Designing a nanobody against a Paenibacillus AraC-type domain

The target is an AraC-type arabinose-binding/dimerisation domain-containing protein from Paenibacillus.

Target sequence: MANVKERYAPAWTDDSKRLVSAPSPFAKQSLFYVQEIGHFRTLPAYFTERERLDSYLIVFTLDGQGSLTYRGDAYSVSAGQWFWIDCMDYHHYRTHADRLWELLWVHFNGPSAKGYYDCFAEEGR

Starting nanobody, with residues numbered sequentially along the chain: QVQLVESGGGLVQAGGSLRLSCAASGFTDEIILMRWYRQAPGKEREWVAAIDVETGYLYYADSVKGRFTISRDNAKNTVYLQMNSLKPEDTAVYYCNVQVLDRDGNFIDYWGQGTQVTVSA

Predicted structure:
Amino acid sequence: MANVKERYAPAWTDDSKRLVSAPSPFAKQSLFYVQEIGHFRTLPAYFTERERLDSYLIVFTLDGQGSLTYRGDAYSVSAGQWFWIDCMDYHHYRTHADRLWELLWVHFNGPSAKGYYDCFAEEGR
Amino acid sequence: QVQLVESGGGLVQAGGSLRLSCAASGFTDEIILMRWYRQAPGKEREWVAAIDVETGYLYYADSVKGRFTISRDNAKNTVYLQMNSLKPEDTAVYYCNVQVLDRDGNFIDYWGQGTQVTVSA
């Protein structure tokens, strides 16, 4: 159905990690299934700009600083802070060039994922 | 010194058009978003449209999609709001907003003084 629109700079260190899962038909019937998970230590050019990806994304900041523009607002995240977004909506995030972003992240989906996200978003981000 | 100057407001009949401008000057920090908000009498200020300065992506509130267009002149740091098919419900003071990222990693919002738009039936 939807064409994912994505631009990104794969600017992260060699010791960064990224694991991709191909969920079975049975996994897709579960409450949640992980699509992709990672730990990035970013380099100054790092960014992702994307929309229409059928996925939810949680990003947790371990160190440095990232910024996110999402649904018409901008946010910064530093150590201990995180965000949860619906990747169908346009989103753009990047590292602070001097305070390089170190992040953990998970892409997930599932039959109930929208409901949990909507409950979270209604309570104020 | 940071300045935001709105212009282009006025009185117009329903179905008409107006083009608002916001001239931004004095910014030394990175501009992240340029936005329009509006506030009708007795109501809270509401977001209308935004542009991501780095990527050029355009955001719109549902109430204005298809009628309003935000755009930017990169050379002059001027943002525009073209308002077509205006309705009496669009009557409000329209505010320019610029959000910057400072060197310490904090977001700072700057607001203009606002320009009145009045749409008569």

Every structure and every change in binding described here is a computed prediction, and none has been measured.

1. The binder is altered by T55K, which puts a long, positively charged lysine in place of a small threonine in CDR2. The starting design has no reliably modelled position on the target, so T55 has no contacts to describe. The binder's predicted grip is loosened by the edit. The variant cannot be placed with confidence either, which leaves the loss unexplained, and the starting design remains the current lead.

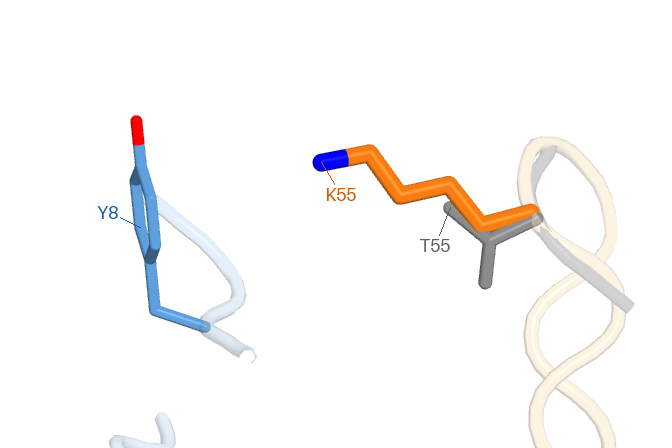
T55K near target Y8, with the old binder laid onto the new pose; in the close-ups the old side chain is gray, the new one orange and the target's residues blue. The close-ups each come from a single predicted structure, whose polar contacts are dashed; the text follows the consensus of the predictions, so the two can differ.

2. D52H exchanges an acidic aspartate in CDR2 for a histidine ring, again with no known partners for the old residue. Following this edit, the binder is predicted to bind more weakly. Its position on the target stays uncertain, so we cannot tell whether the lost charge or the added bulk matters. The edit is dropped.

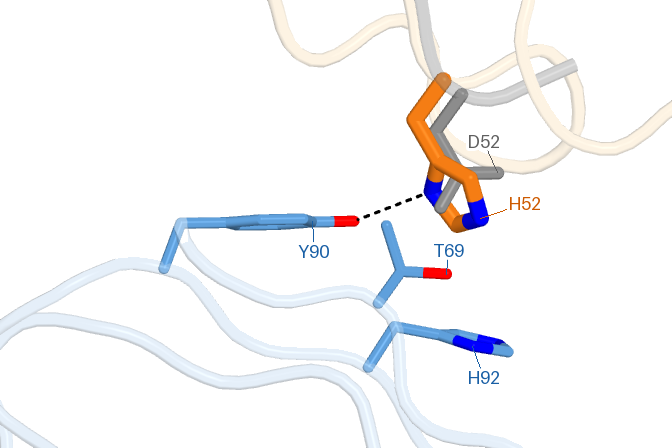
D52H shown with target T69, Y90 and H92.

3. E30Y replaces a glutamate in CDR1, whose contacts are likewise unknown, with an aromatic tyrosine. Predicted affinity is compromised. There is still no dependable model of the complex from which to read a cause, and the current lead keeps E30.

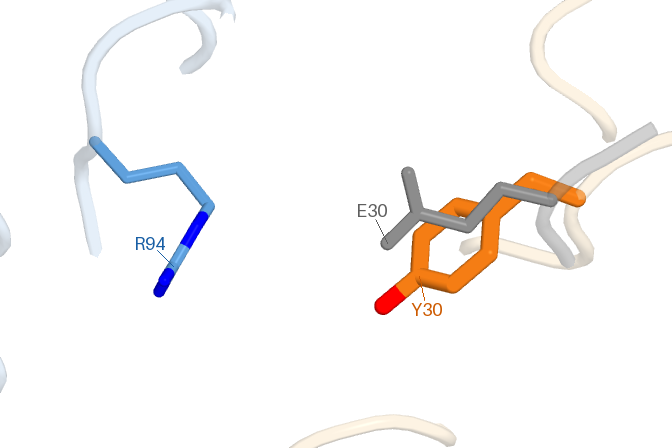
E30Y shown with target R94.

4. D52E lengthens the unplaced CDR2 aspartate by one methylene group while keeping its negative charge. The substitution enhances predicted affinity for the target. The binder now settles into a credible pose, in which E52 lies against target T69 and H92, both in strands, and hydrogen bonds to each. The extra length probably lets the carboxylate reach partners that aspartate cannot, while the histidine tried earlier has no carboxylate to offer. This variant becomes the current lead.

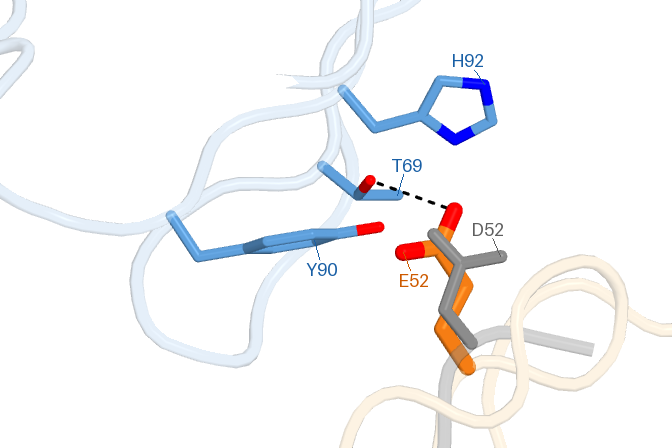
D52E shown with target T69, Y90 and H92.

5. D104N turns an acid in CDR3 into its neutral amide. In the current lead, D104 makes a backbone hydrogen bond to R99 in a target loop. The change is neutral for predicted binding. N104 makes the same bond, as you might expect of a contact that runs through the main chain. The negative charge seems to add little here, even with an arginine nearby, and the current lead keeps D104.

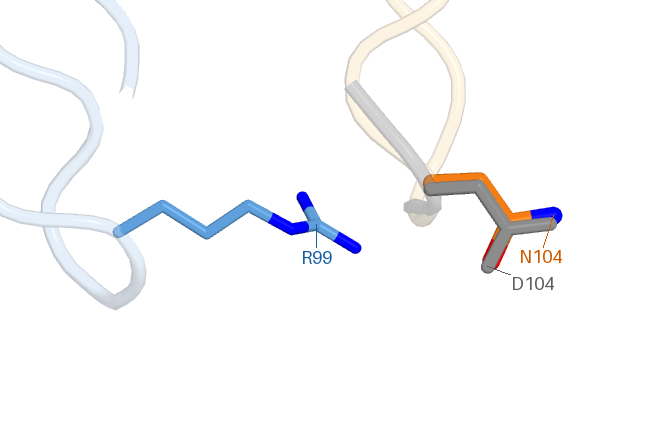
D104N shown with target R99.

6. The binder is altered by I32V, which trims one carbon from a CDR1 side chain that only grazes target T69, A74 and R94. Its predicted grip is thereby tightened. V32 brushes the same residues just as lightly, and the new contacts appear in CDR3: binder Q99 now rests against target A74, and binder G105 makes a backbone hydrogen bond to target S76. The smaller side chain may let the neighbouring loop settle closer to that target strand, although the contacts at position 32 do not show this directly. The variant, carrying D52E and I32V, becomes the current lead.

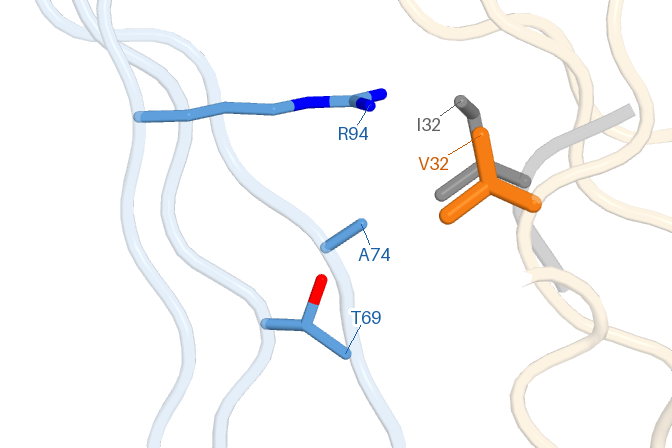
I32V shown with target T69, A74 and R94.

7. Q99R puts arginine in place of the CDR3 glutamine that sits against target A74 and hydrogen bonds to its backbone. Following this edit, the binder is predicted to bind much more weakly, and it no longer has a well-defined position. A backbone hydrogen bond demands a particular distance and angle, and the longer, charged arginine may be unable to meet them in the space that glutamine occupies. Any attraction to the adjacent target D73 is apparently not enough to compensate. Q99 stays.

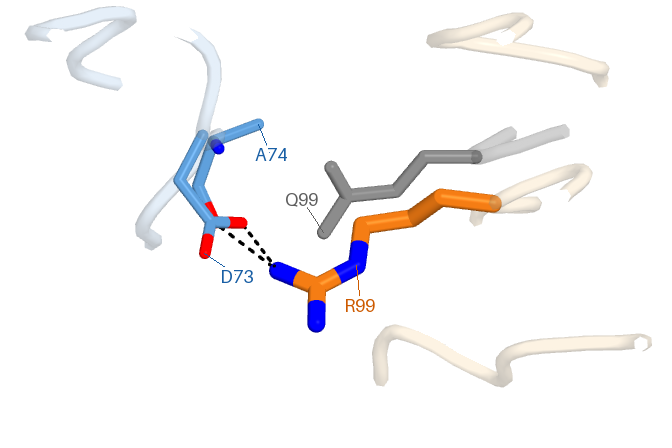
Binder edit Q99R shown with target D73 and A74.

8. Y57L replaces a CDR2 tyrosine with leucine. Y57 makes two kinds of contact, a hydrogen bond to target E51 and close packing with target Y90. Predicted affinity is severely compromised, and the model of the complex becomes unreliable. Leucine is hydrophobic but has neither the hydroxyl nor the flat ring. Because both go at once, this variant cannot tell us which is missed more. The current lead is unchanged.

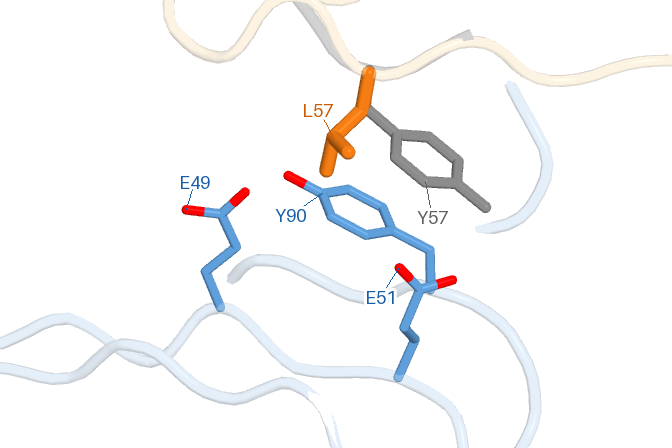
Y57L shown with target E49, E51 and Y90, with the variant laid onto the earlier design's pose.

9. E52H brings histidine to position 52, this time in the current lead, where E52 lies against target T69 and H92 and hydrogen bonds to H92. The substitution sharply reduces predicted affinity, and the binder cannot be placed with confidence. Histidine can form hydrogen bonds, but its rigid, mostly neutral ring is probably a poor stand-in for a carboxylate on a flexible arm. This agrees with variant 2, and the edit is rejected.

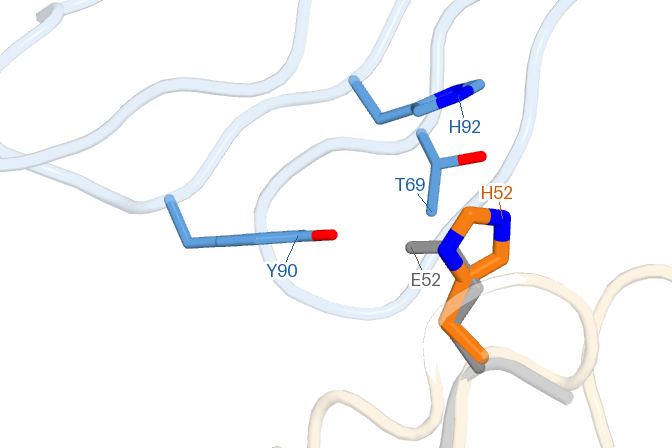
E52H shown with target T69, Y90 and H92.

10. E52R swaps the same glutamate, with its contacts to target T69 and H92, for a longer side chain of opposite charge. The change badly hurts predicted binding and leaves no trustworthy pose. Length alone is evidently not enough. Arginine donates hydrogen bonds where glutamate accepts them, which suggests that this patch of the target needs an acceptor, although arginine's size could also count against it. E52 is retained.

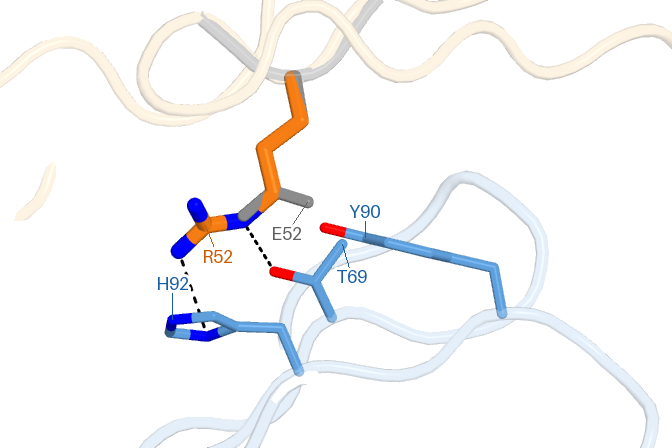
E52R shown with target T69, Y90 and H92.

11. The binder is altered by Y57F, which keeps the ring that meets target Y90 and removes only the hydroxyl that bonds to target E51. Its predicted grip is thereby greatly loosened, and its position on the target becomes uncertain. This is a cleaner comparison than Y57L, since a ring is now shown to be insufficient. The hydrogen bond to E51, which neither replacement can make, is the likely reason that tyrosine suits this site. Y57 stays.

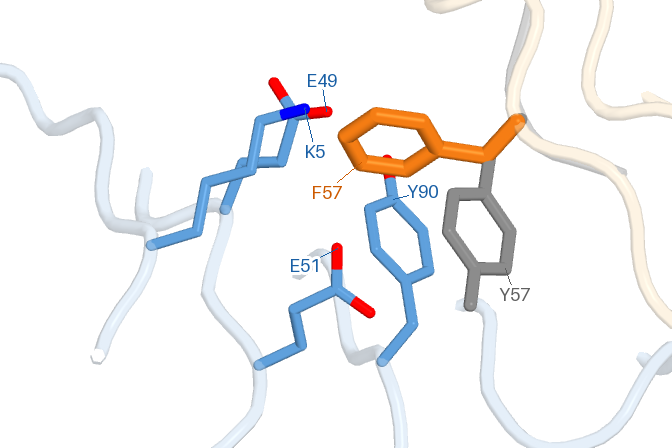
Y57F shown with target K5, E49, E51 and Y90, with the variant laid onto the earlier design's pose.

12. E52S places a small, neutral serine where glutamate reaches out to target T69 and H92. Following this edit, the binder is predicted to bind far more weakly, again without a dependable pose. Serine is unlikely to crowd anything, so bulk cannot explain every loss at this position. Taken together, aspartate, histidine, arginine and serine suggest that the site needs both the carboxylate and the reach of glutamate. The current lead is unchanged.

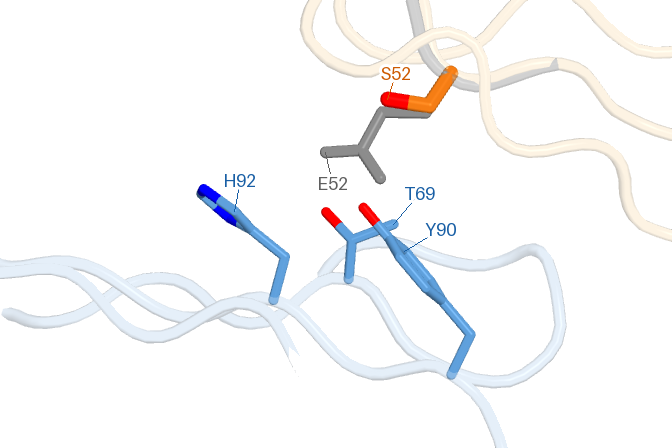
E52S shown with target T69, Y90 and H92.

13. L33F enlarges a CDR1 leucine, which nestles against target D73 and A74, into a phenylalanine. Predicted affinity is heavily compromised, and no convincing complex emerges. A larger hydrophobic side chain helps only where there is room for it. Leucine already touches the target strand, so the rigid ring may hold the two surfaces apart, though there is no reliable structure to confirm a clash. L33 is kept.

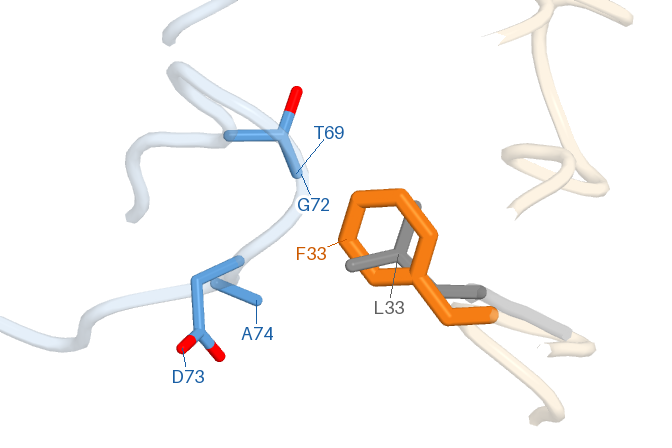
L33F shown with target T69, G72, D73 and A74.

14. Y59I substitutes a branched isoleucine for a CDR2 tyrosine that lies across the target loop residues R71, G72 and Y90. The substitution greatly reduces predicted affinity. Here the binder can still be placed, and I59 touches only Y90. Further away, the salt bridge from binder E30 to target R94 is lost, as is the contact between binder F107 and target S67. Binder E52 gains a hydrogen bond to target Y90 but also comes close to the similarly charged target E49. A broad ring seems necessary to span these loops, and without one the whole binder may shift. The edit is dropped.

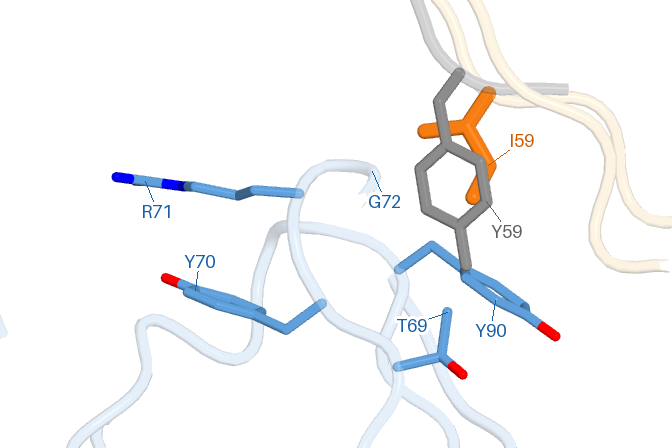
Y59I shown with target T69, Y70, R71, G72 and Y90.

15. E54Y replaces a CDR2 glutamate, which forms a salt bridge with target R94, with tyrosine. The change hurts predicted binding severely, and the pose is no longer dependable. Tyrosine can sometimes stack against an arginine, but it cannot supply a negative charge. The lost salt bridge is the simplest explanation, with added bulk a possible contributor. E54 stays.

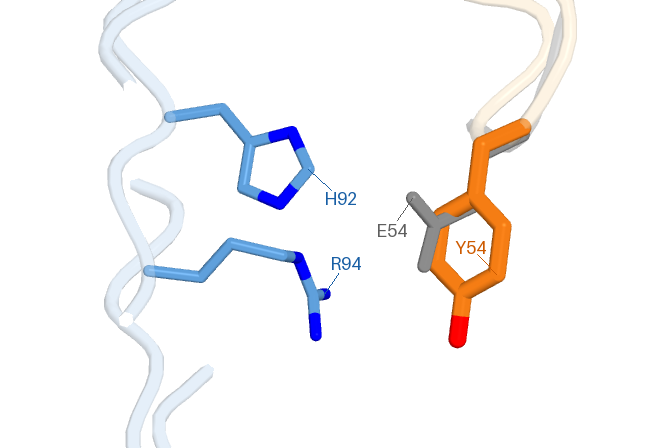
E54Y shown with target H92 and R94.

16. The binder is altered by Y59W, which puts the larger tryptophan ring system where tyrosine covers target R71, G72 and Y90. Its predicted grip is thereby tightened. W59 keeps all of those partners, binder E52 gains a hydrogen bond to target Y90, and binder W47 loses its contact with target G72. The new E52 bond also appeared with Y59I, so it is unlikely to explain the gain alone. More plausibly, the wide, flat indole covers the loops better than tyrosine, whereas isoleucine covers too little. This variant becomes the current lead.

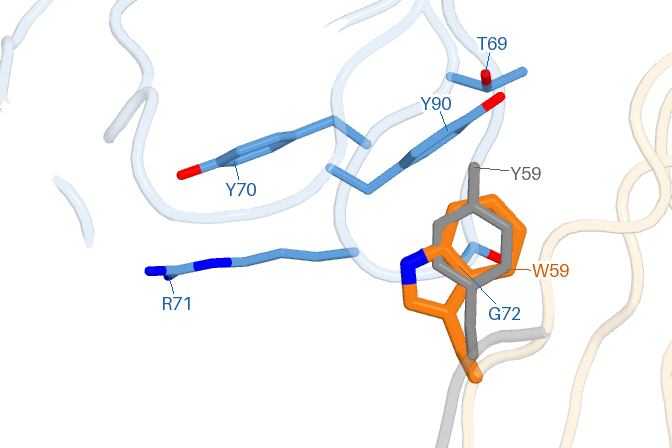
Y59W shown with target T69, Y70, R71, G72 and Y90.

The best design overall carries I32V, D52E and Y59W. It is predicted to bind far better than the starting nanobody, and its interface is modelled with moderate confidence.

Final sequence: QVQLVESGGGLVQAGGSLRLSCAASGFTDEIVLMRWYRQAPGKEREWVAAIEVETGYLWYADSVKGRFTISRDNAKNTVYLQMNSLKPEDTAVYYCNVQVLDRDGNFIDYWGQGTQVTVSA

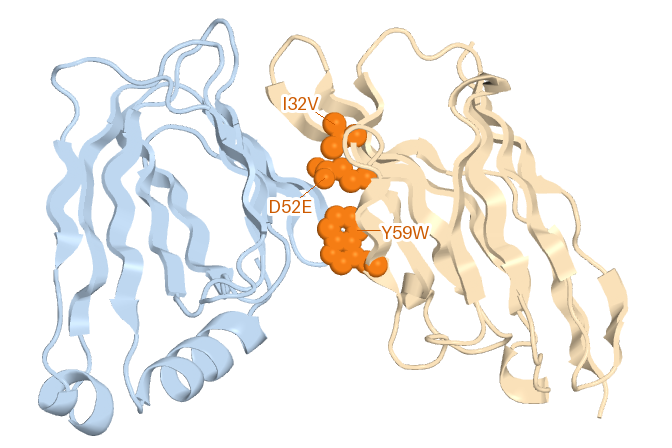
The whole final complex, with the target in pale blue, the binder in pale orange and the side chains that differ from the start as orange spheres.

Against this target, the predictions favor a binder whose CDR2 places polar groups precisely. Position 52 wants glutamate, which in the final model hydrogen bonds to target T69, Y90 and H92 and is preferred despite the nearby negative charge of target E49. Position 57 wants tyrosine, with its hydroxyl for target E51 and its ring against Y90. Position 59 wants a broad aromatic side chain over target R71, G72 and Y90, with tryptophan the best of those tried. Acids at binder positions 54 and 30 pair with target R94, and tyrosine is disfavored at both.

Along the target strand from D73 to S76, the predictions favor side chains of modest size: leucine at binder position 33, glutamine at 99 to bond with the backbone of target A74, and valine over isoleucine at the lightly touching position 32. Binder R35 forms a salt bridge with target D73 and binder F107 covers target S67 and A74 to S76, but neither was varied, so their importance is untested. Binder G105 and D104 make backbone hydrogen bonds, and position 104 accepts asparagine equally well.

The edits to avoid, according to these predictions, are those that shorten the acid at binder position 52 or remove its charge, take the hydroxyl from 57, trade the ring at 59 for a small aliphatic group, enlarge 33 to an aromatic, or bring a long positive side chain to 52, 55 or 99.